# Fitting a minibinder to S-adenosylmethionine decarboxylase

How can a small helical protein cover a greasy surface while accommodating the polar groups around it? This site on a Flavobacteriaceae S-adenosylmethionine decarboxylase mixes nonpolar I28, L32, I36, L93, P98 and F99 with polar T23, N25 and S40 and charged D31 and K35. Nothing here is tested at the bench: structures and effects on binding are all computed.

Target: MEKKLNYTEVQPQMFHYETWVDTANENILKDLLEKIIISSGFTVVSFSEHYFPVKGYTCIWLLAESHVALHTFPEKETSFVQVSSCNSEKLELFKQAPFLNTL

Starting binder: SALIDFLERVEEVLGDSEYADEIAGKFIDIFFAVLLGDAEEAEELIEELEELREEIIEKSDDEEFAEYVEDFVDEFIEKAREALQ

Predicted structure:
Amino acid sequence: MEKKLNYTEVQPQMFHYETWVDTANENILKDLLEKIIISSGFTVVSFSEHYFPVKGYTCIWLLAESHVALHTFPEKETSFVQVSSCNSEKLELFKQAPFLNTL
Amino acid sequence: SALIDFLERVEEVLGDSEYADEIAGKFIDIFFAVLLGDAEEAEELIEELEELREEIIEKSDDEEFAEYVEDFVDEFIEKAREALQ
């Protein structure tokens, strides 16, 4: 039992990032995000998308031990991007992409 | 953002997203090559971006669009090269 309280070096951790971007153009956003995902070193496992009747768009990239989600809000001309990952180094690269800063 | 505005303008003027997607890919790849300090890869990609810039300009008779594309791409290249030094 001697190491249970202080054994943290291999403890799993999840890191999170979310931001708003200043467009609802899903074609441009999903293409940009996929390029950023790949360039950050993530591995895409699968991709799912859906267009809602009220003219919204949602998609999710399932990544090895991570995911990225995109939700567009056309009425407000904005979109929400969310990332969860256990790989902090790849997430930090992702976060530096030029268009991810909100107004 | 300036990048998103540029890509939307290319899509609007050329009538499809093929060129917007292609040039977005070059911008992102150059950005990450610069970020990681790979000057040789960054310069190779910049040459490809310059070729794509000319191709995009030739697809339209709009002089204001051509000037906008040239100005935006040339400024991006200048900043990328400054960051490599």

The binder meets the site with its first two helices. Each step is compared with the working design, the best so far, and its substitutions are dropped unless they improve on it.

## A24→Q

Is binding lost with A24→Q? Yes, predicted binding declines. The second-helix alanine only grazes target L32 and K35. Glutamine presses against L32, while binder L7 loses touch with that residue. A longer, polar side chain may fit poorly here.

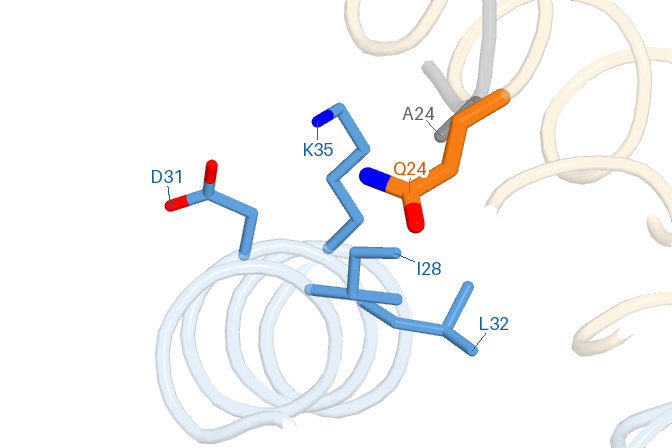
A24→Q near target L32 and K35, with the old side chain gray, the new one orange and target residues blue. Each close-up shows one of several predicted models, with close polar atoms joined by dashes; some don't hold up in repeat predictions, and the text doesn't count them.

## E8→Y, E11→Y and I28→V

Is binding lower or higher after these substitutions? Much lower, the model predicts. The first-helix glutamates give up hydrogen bonds to target T23 and N25, and Y11 finds no lasting partner. In the second helix, valine keeps target K35 and I36 but misses L32 and P98. No single loss can be blamed.

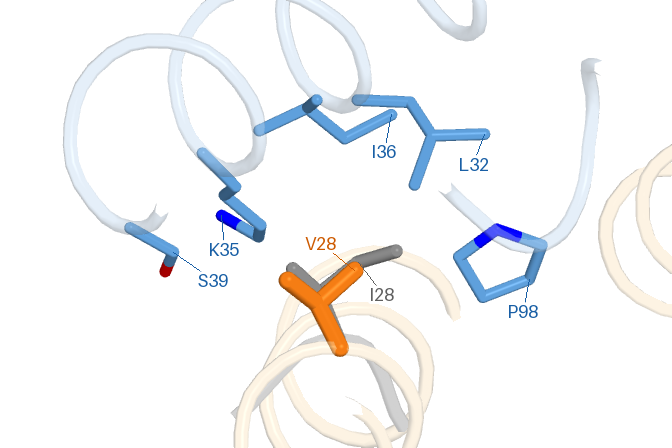
I28→V near target L32, K35, I36 and P98.

## E8→L, E11→K and I28→F

Does this variant show enhanced affinity? No, predicted affinity is sharply diminished. The binder cannot be placed reliably, so its new contacts are unknown. Reversing a charge or crowding position 28 with a ring could each contribute.

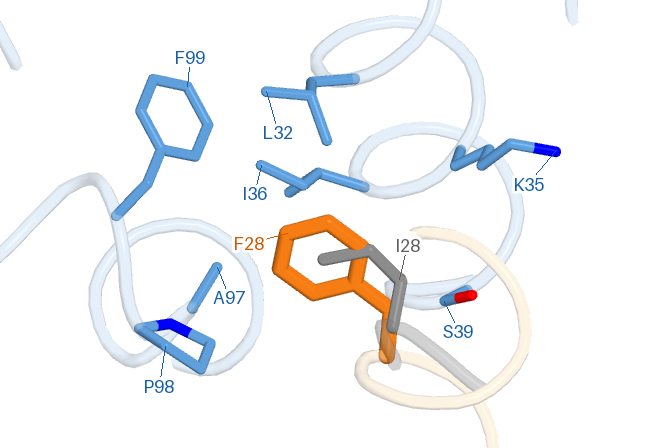
I28→F near target L32, I36 and P98.

## A24→W

Would A24→W tighten or loosen the grip? It is predicted to loosen it greatly, leaving no trustworthy binding arrangement. Together with glutamine, tryptophan suggests that there is little room beside target L32 and K35.

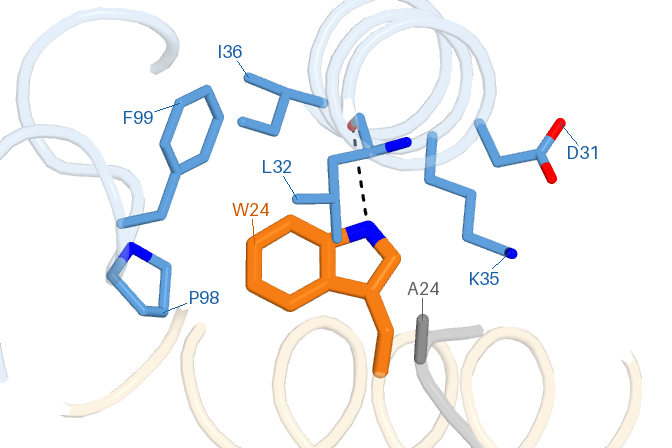
A24→W near target L32, K35 and I36.

## E8→D, L35→M and L36→I

Should this be considered a gain-of-binding variant? No, it loses heavily in the prediction. Binder D8 trades a hydrogen bond to target T23 for one to N25 and leaves I28. In the second helix, methionine retains leucine's contacts with target L93 and Q96, and position 36 stays unengaged. Position 8 is a suspect, though not isolated here.

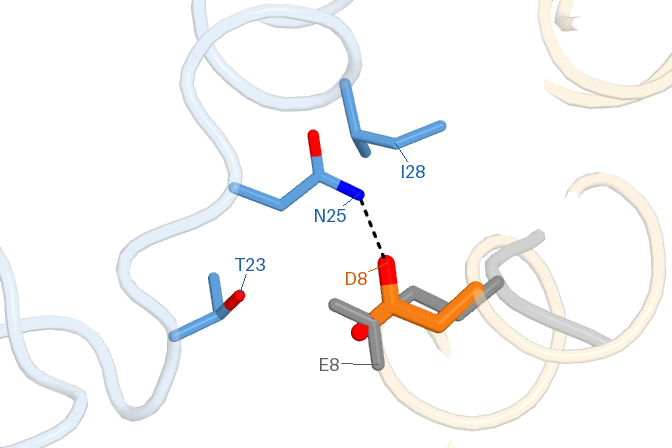
E8→D near target T23, N25 and I28.

## D21→N

Does D21→N enhance binding? Yes, it enhances predicted binding. The second-helix aspartate forms a salt bridge with target K35 but also lies close to negatively charged target D31. Neutral asparagine gives up the bridge and hydrogen-bonds to D31. Relief of repulsion plausibly outweighs the lost attraction. N21 joins the working design.

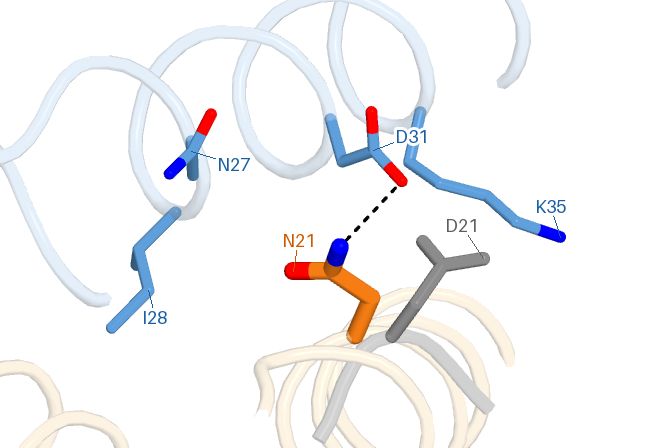
D21→N near target D31 and K35.

## E8→D

Is binding lost with E8→D alone? Yes, predicted binding falls steeply. Aspartate keeps the hydrogen bond to target T23 but no longer reaches target I28. It also favors helices less than glutamate does, which may matter more than the contacts reveal.

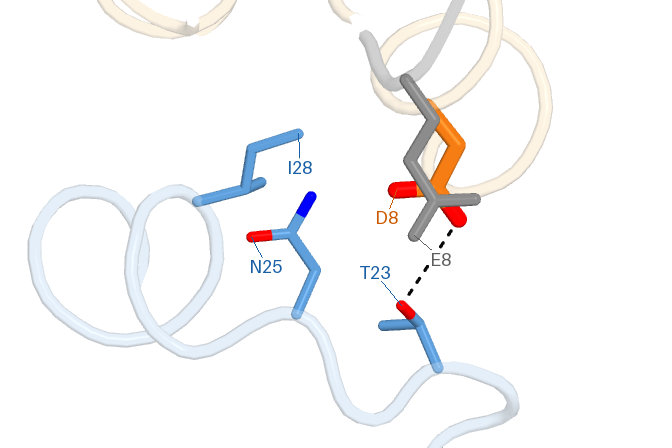
E8→D near target T23 and I28.

## L3→F

Is binding lower or higher after L3→F? Neither; it is computed to be essentially the same. The first-helix ring keeps leucine's contact with target F99 and adds L103. Elsewhere, binder F31 gains target F99, and binder N21 exchanges its D31 hydrogen bond for a backbone-mediated one with target K35. Extra contacts need not bring a gain.

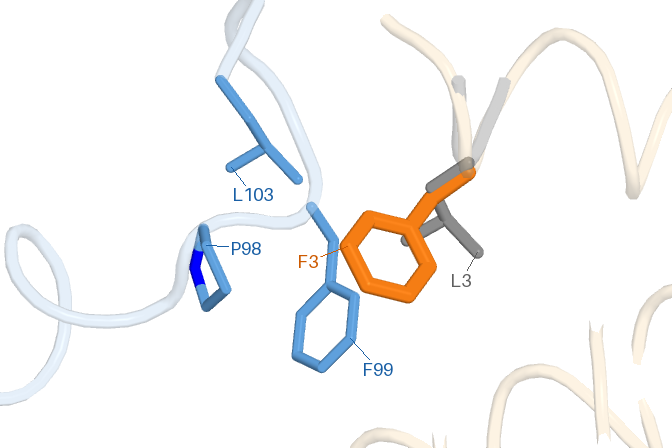
L3→F near target F99 and L103.

## L3→F, E8→I and F32→L

Does this variant show enhanced affinity over the working design? No, modelled affinity is far weaker. Isoleucine touches target T23 but cannot hydrogen-bond to it. In the second helix, leucine keeps target S39 but loses L93, and neighboring binder F31 and L35 shed contacts. Since L3→F is tolerated alone, suspicion falls on the other two.

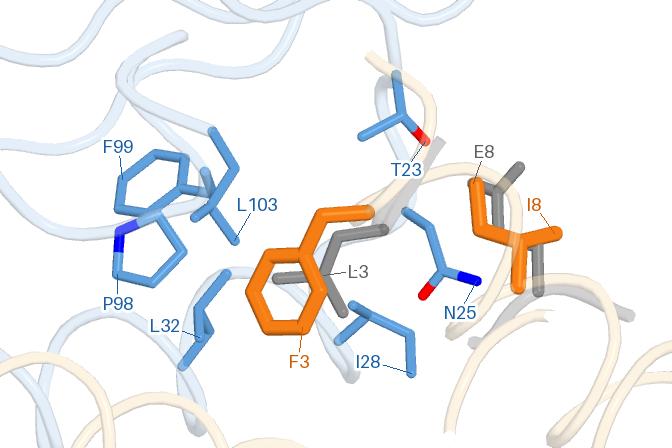
L3→F and E8→I near target T23, I28 and F99.

## L36→R

Would L36→R tighten or loosen the grip? Neither, likely, according to the model. Contacts shift elsewhere, but neither leucine nor arginine steadily engages the target, which probably explains the tolerance for a charge.

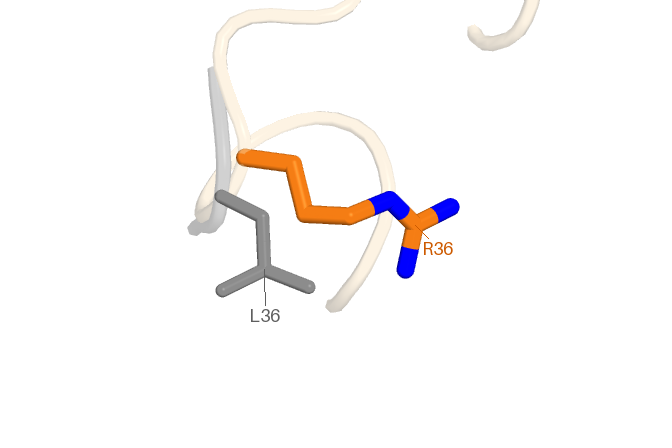
L36→R, with no target residue close enough to draw.

## S1→K, L3→V and F31→S

Should this be considered a gain-of-binding variant? No, it suffers a large predicted loss. The terminal lysine, like serine, merely brushes the target, and valine shifts from target F99 to L103. Binder F31 spans target Q96, A97 and P98, whereas serine reaches only P98. Shrinking two hydrophobic side chains probably leaves this loop poorly covered.

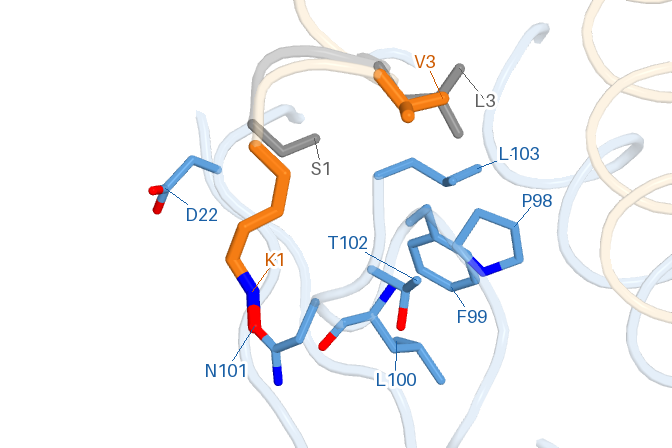
S1→K and L3→V near target F99, N101 and L103.

## L3→W

Does L3→W enhance binding? No, predicted binding is about unaltered. Tryptophan reaches target P98 as well as F99, while binder E8 slips off target I28. Position 3 appears roomy, but bulk alone earns nothing.

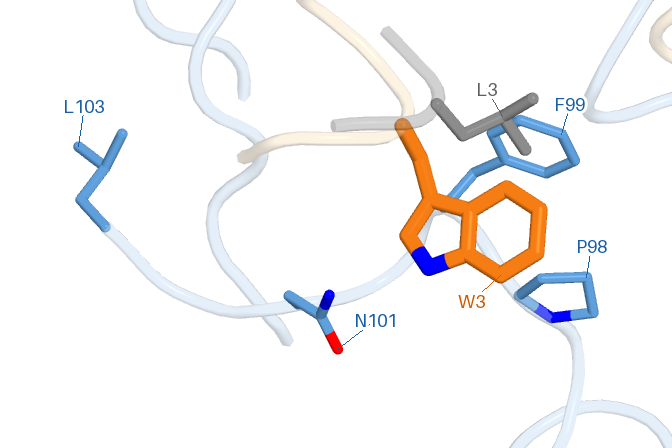
L3→W near target P98 and F99.

## L3→H, I4→S and E8→D

Is binding lost with these substitutions? Yes, it drops markedly in the model. Histidine stays against target F99. Serine swaps isoleucine's packing against target T23 and F99 for a hydrogen bond to D22, and aspartate scarcely meets T23. E8→D is costly alone, so the others cannot be judged.

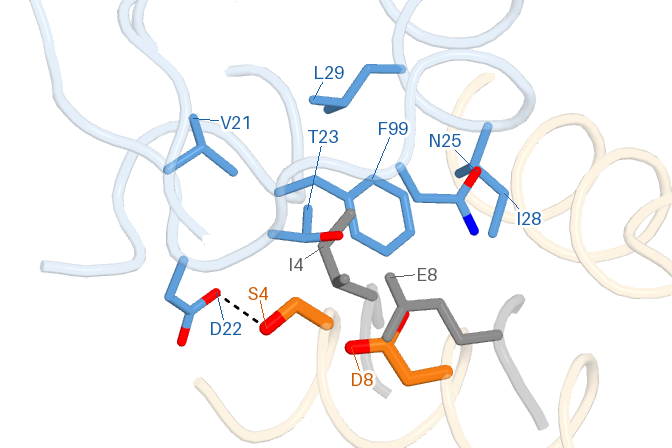
I4→S and E8→D near target D22, T23 and F99.

## S1→A, S17→A and F32→V

Is binding lower or higher after these changes? Far lower by prediction, with no dependable placement of the binder. Both serines make only glancing contacts, so removing the ring that lies against target S39 and L93 is the likeliest cause, though unproven.

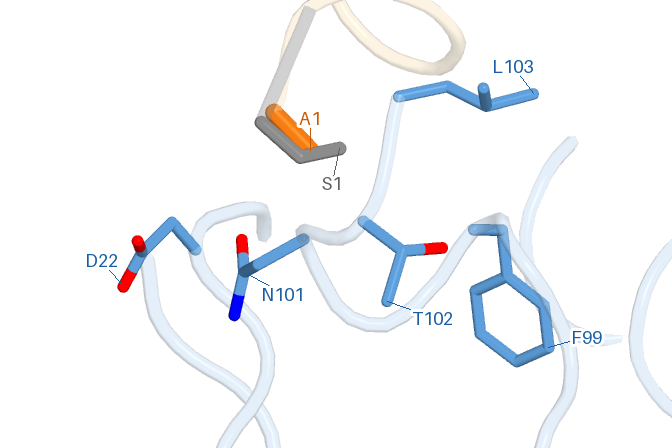
S1→A near target D22, F99 and L103.

## L3→F, I28→V and F32→Y

Does this variant show enhanced affinity? Yes, predicted affinity is enhanced. Binder F3 covers target P98 and F99, while V28 keeps K35 and I36 and trades L32 and P98 for F99. Tyrosine retains target S39 and L93, adds A97, and hydrogen-bonds to S40 and the L93 backbone.

Binder S1 now bonds to the backbone of target F99, and binder F31 touches F99 too, although N21 loses its hydrogen bond. A better overall fit around the loop may explain the gain, but no single substitution can claim it. All three enter the working design.

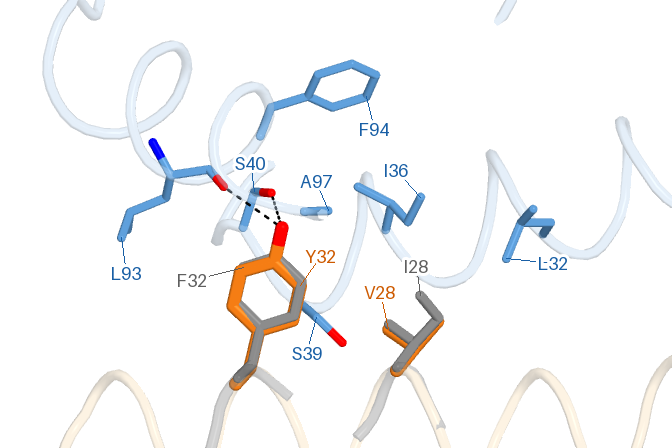
I28→V and F32→Y near target I36, S39, S40 and L93.

## Y32→F

Would reverting Y32→F tighten or loosen the grip? Neither, the model suggests. Both hydrogen bonds vanish, yet the ring rests against target S39, S40, L93 and A97. The ring therefore seems to matter more than its hydroxyl. Y32 stays.

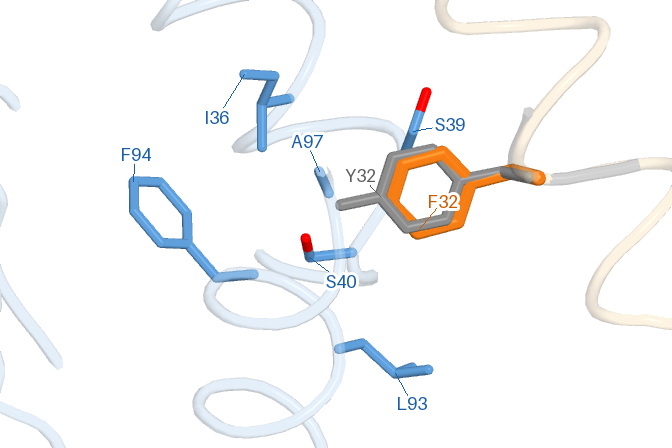
Y32→F near target S39, S40, L93 and A97.

## E8→S, V28→F and Y32→H

Should this be considered a gain-of-binding variant? No, computed binding falls drastically, and no reliable complex emerges to explain why. Phenylalanine at 28 again accompanies such a result, hinting at crowding, but the smaller, polar replacements at 8 and 32 could also be responsible.

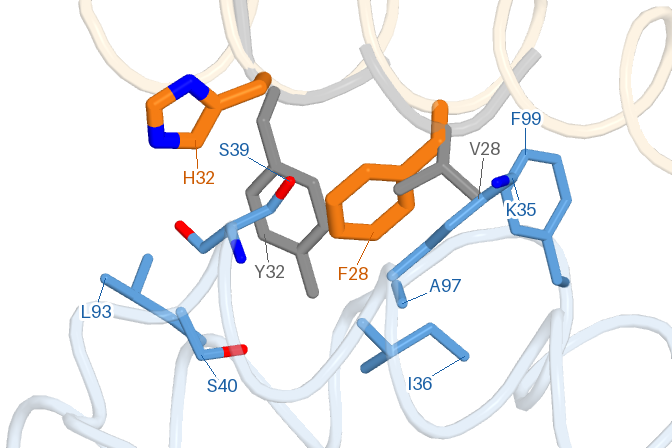
V28→F and Y32→H near target I36, S40, L93 and F99.

## I4→L

Does I4→L enhance binding? No, it is expected to be roughly unaltered. Isoleucine now touches target T23 and L100, and leucine keeps only T23. A similarly sized hydrophobic side chain apparently suffices.

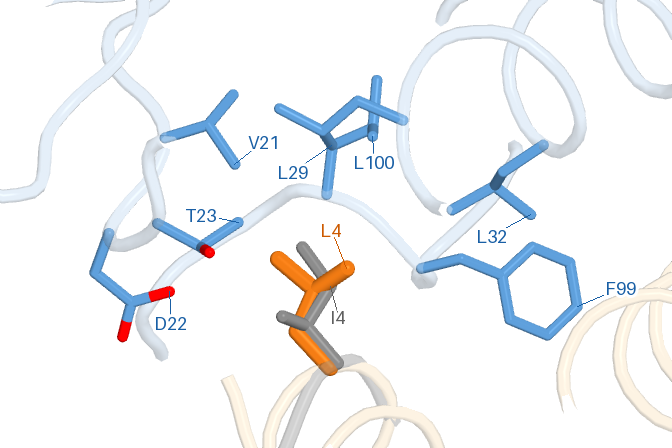
I4→L near target T23 and L100.

## E8→L, F27→L and E51→A

Is binding lost with these substitutions? No, it is preserved in the prediction. Binder L8 leaves target T23 and I28 to lie against N25. Second-helix L27 keeps phenylalanine's contact with target F99, and third-helix position 51 remains unengaged. The T23 hydrogen bond thus seems dispensable in this combination, perhaps because leucine, like glutamate, favors a helix.

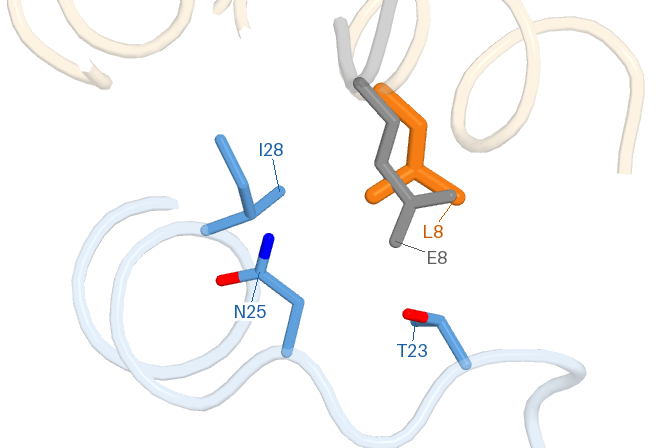
E8→L near target T23, N25 and I28.

## The resulting design

The best design carries L3→F, D21→N, I28→V and F32→Y. It is predicted to bind far better than the starting binder, with a confidently modelled interface.

Final binder: SAFIDFLERVEEVLGDSEYANEIAGKFVDIFYAVLLGDAEEAEELIEELEELREEIIEKSDDEEFAEYVEDFVDEFIEKAREALQ

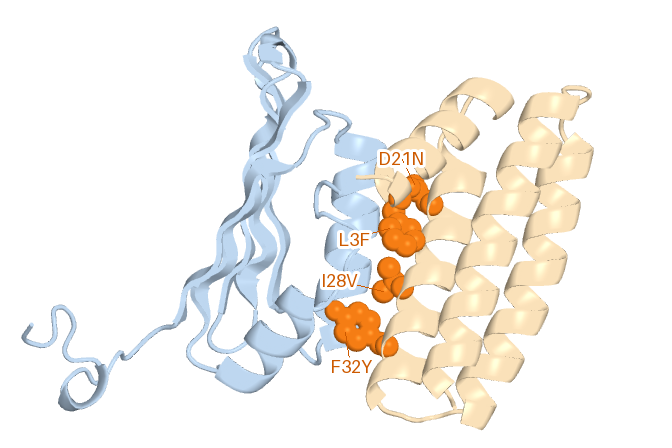
The final complex, with the target pale blue, the binder pale orange and side chains that differ from the start as orange spheres.

## What this target wants

The predictions favor hydrophobic cover for the target's Q96 to F99 stretch, supplied by binder positions 3, 27, 28 and 31, with L35 alongside. Position 3 accepts leucine or a large ring. Position 32 does best with phenylalanine or tyrosine against target S39 and L93, and position 28 with valine or isoleucine against I36. Position 21 prefers neutral asparagine to aspartate beside target D31, and position 24 prefers to stay small.

Along the first helix, the favored design keeps aliphatic side chains at 4 and 7 and glutamates at 8 and 11, facing target T23, N25 and I28, though leucine can serve at 8 in one combination.

The clearest things to avoid are aspartate at 8 and bulk at 24. Phenylalanine at 28, serine at 31 and smaller side chains at 32 also accompany large predicted losses, but only in combination with other substitutions.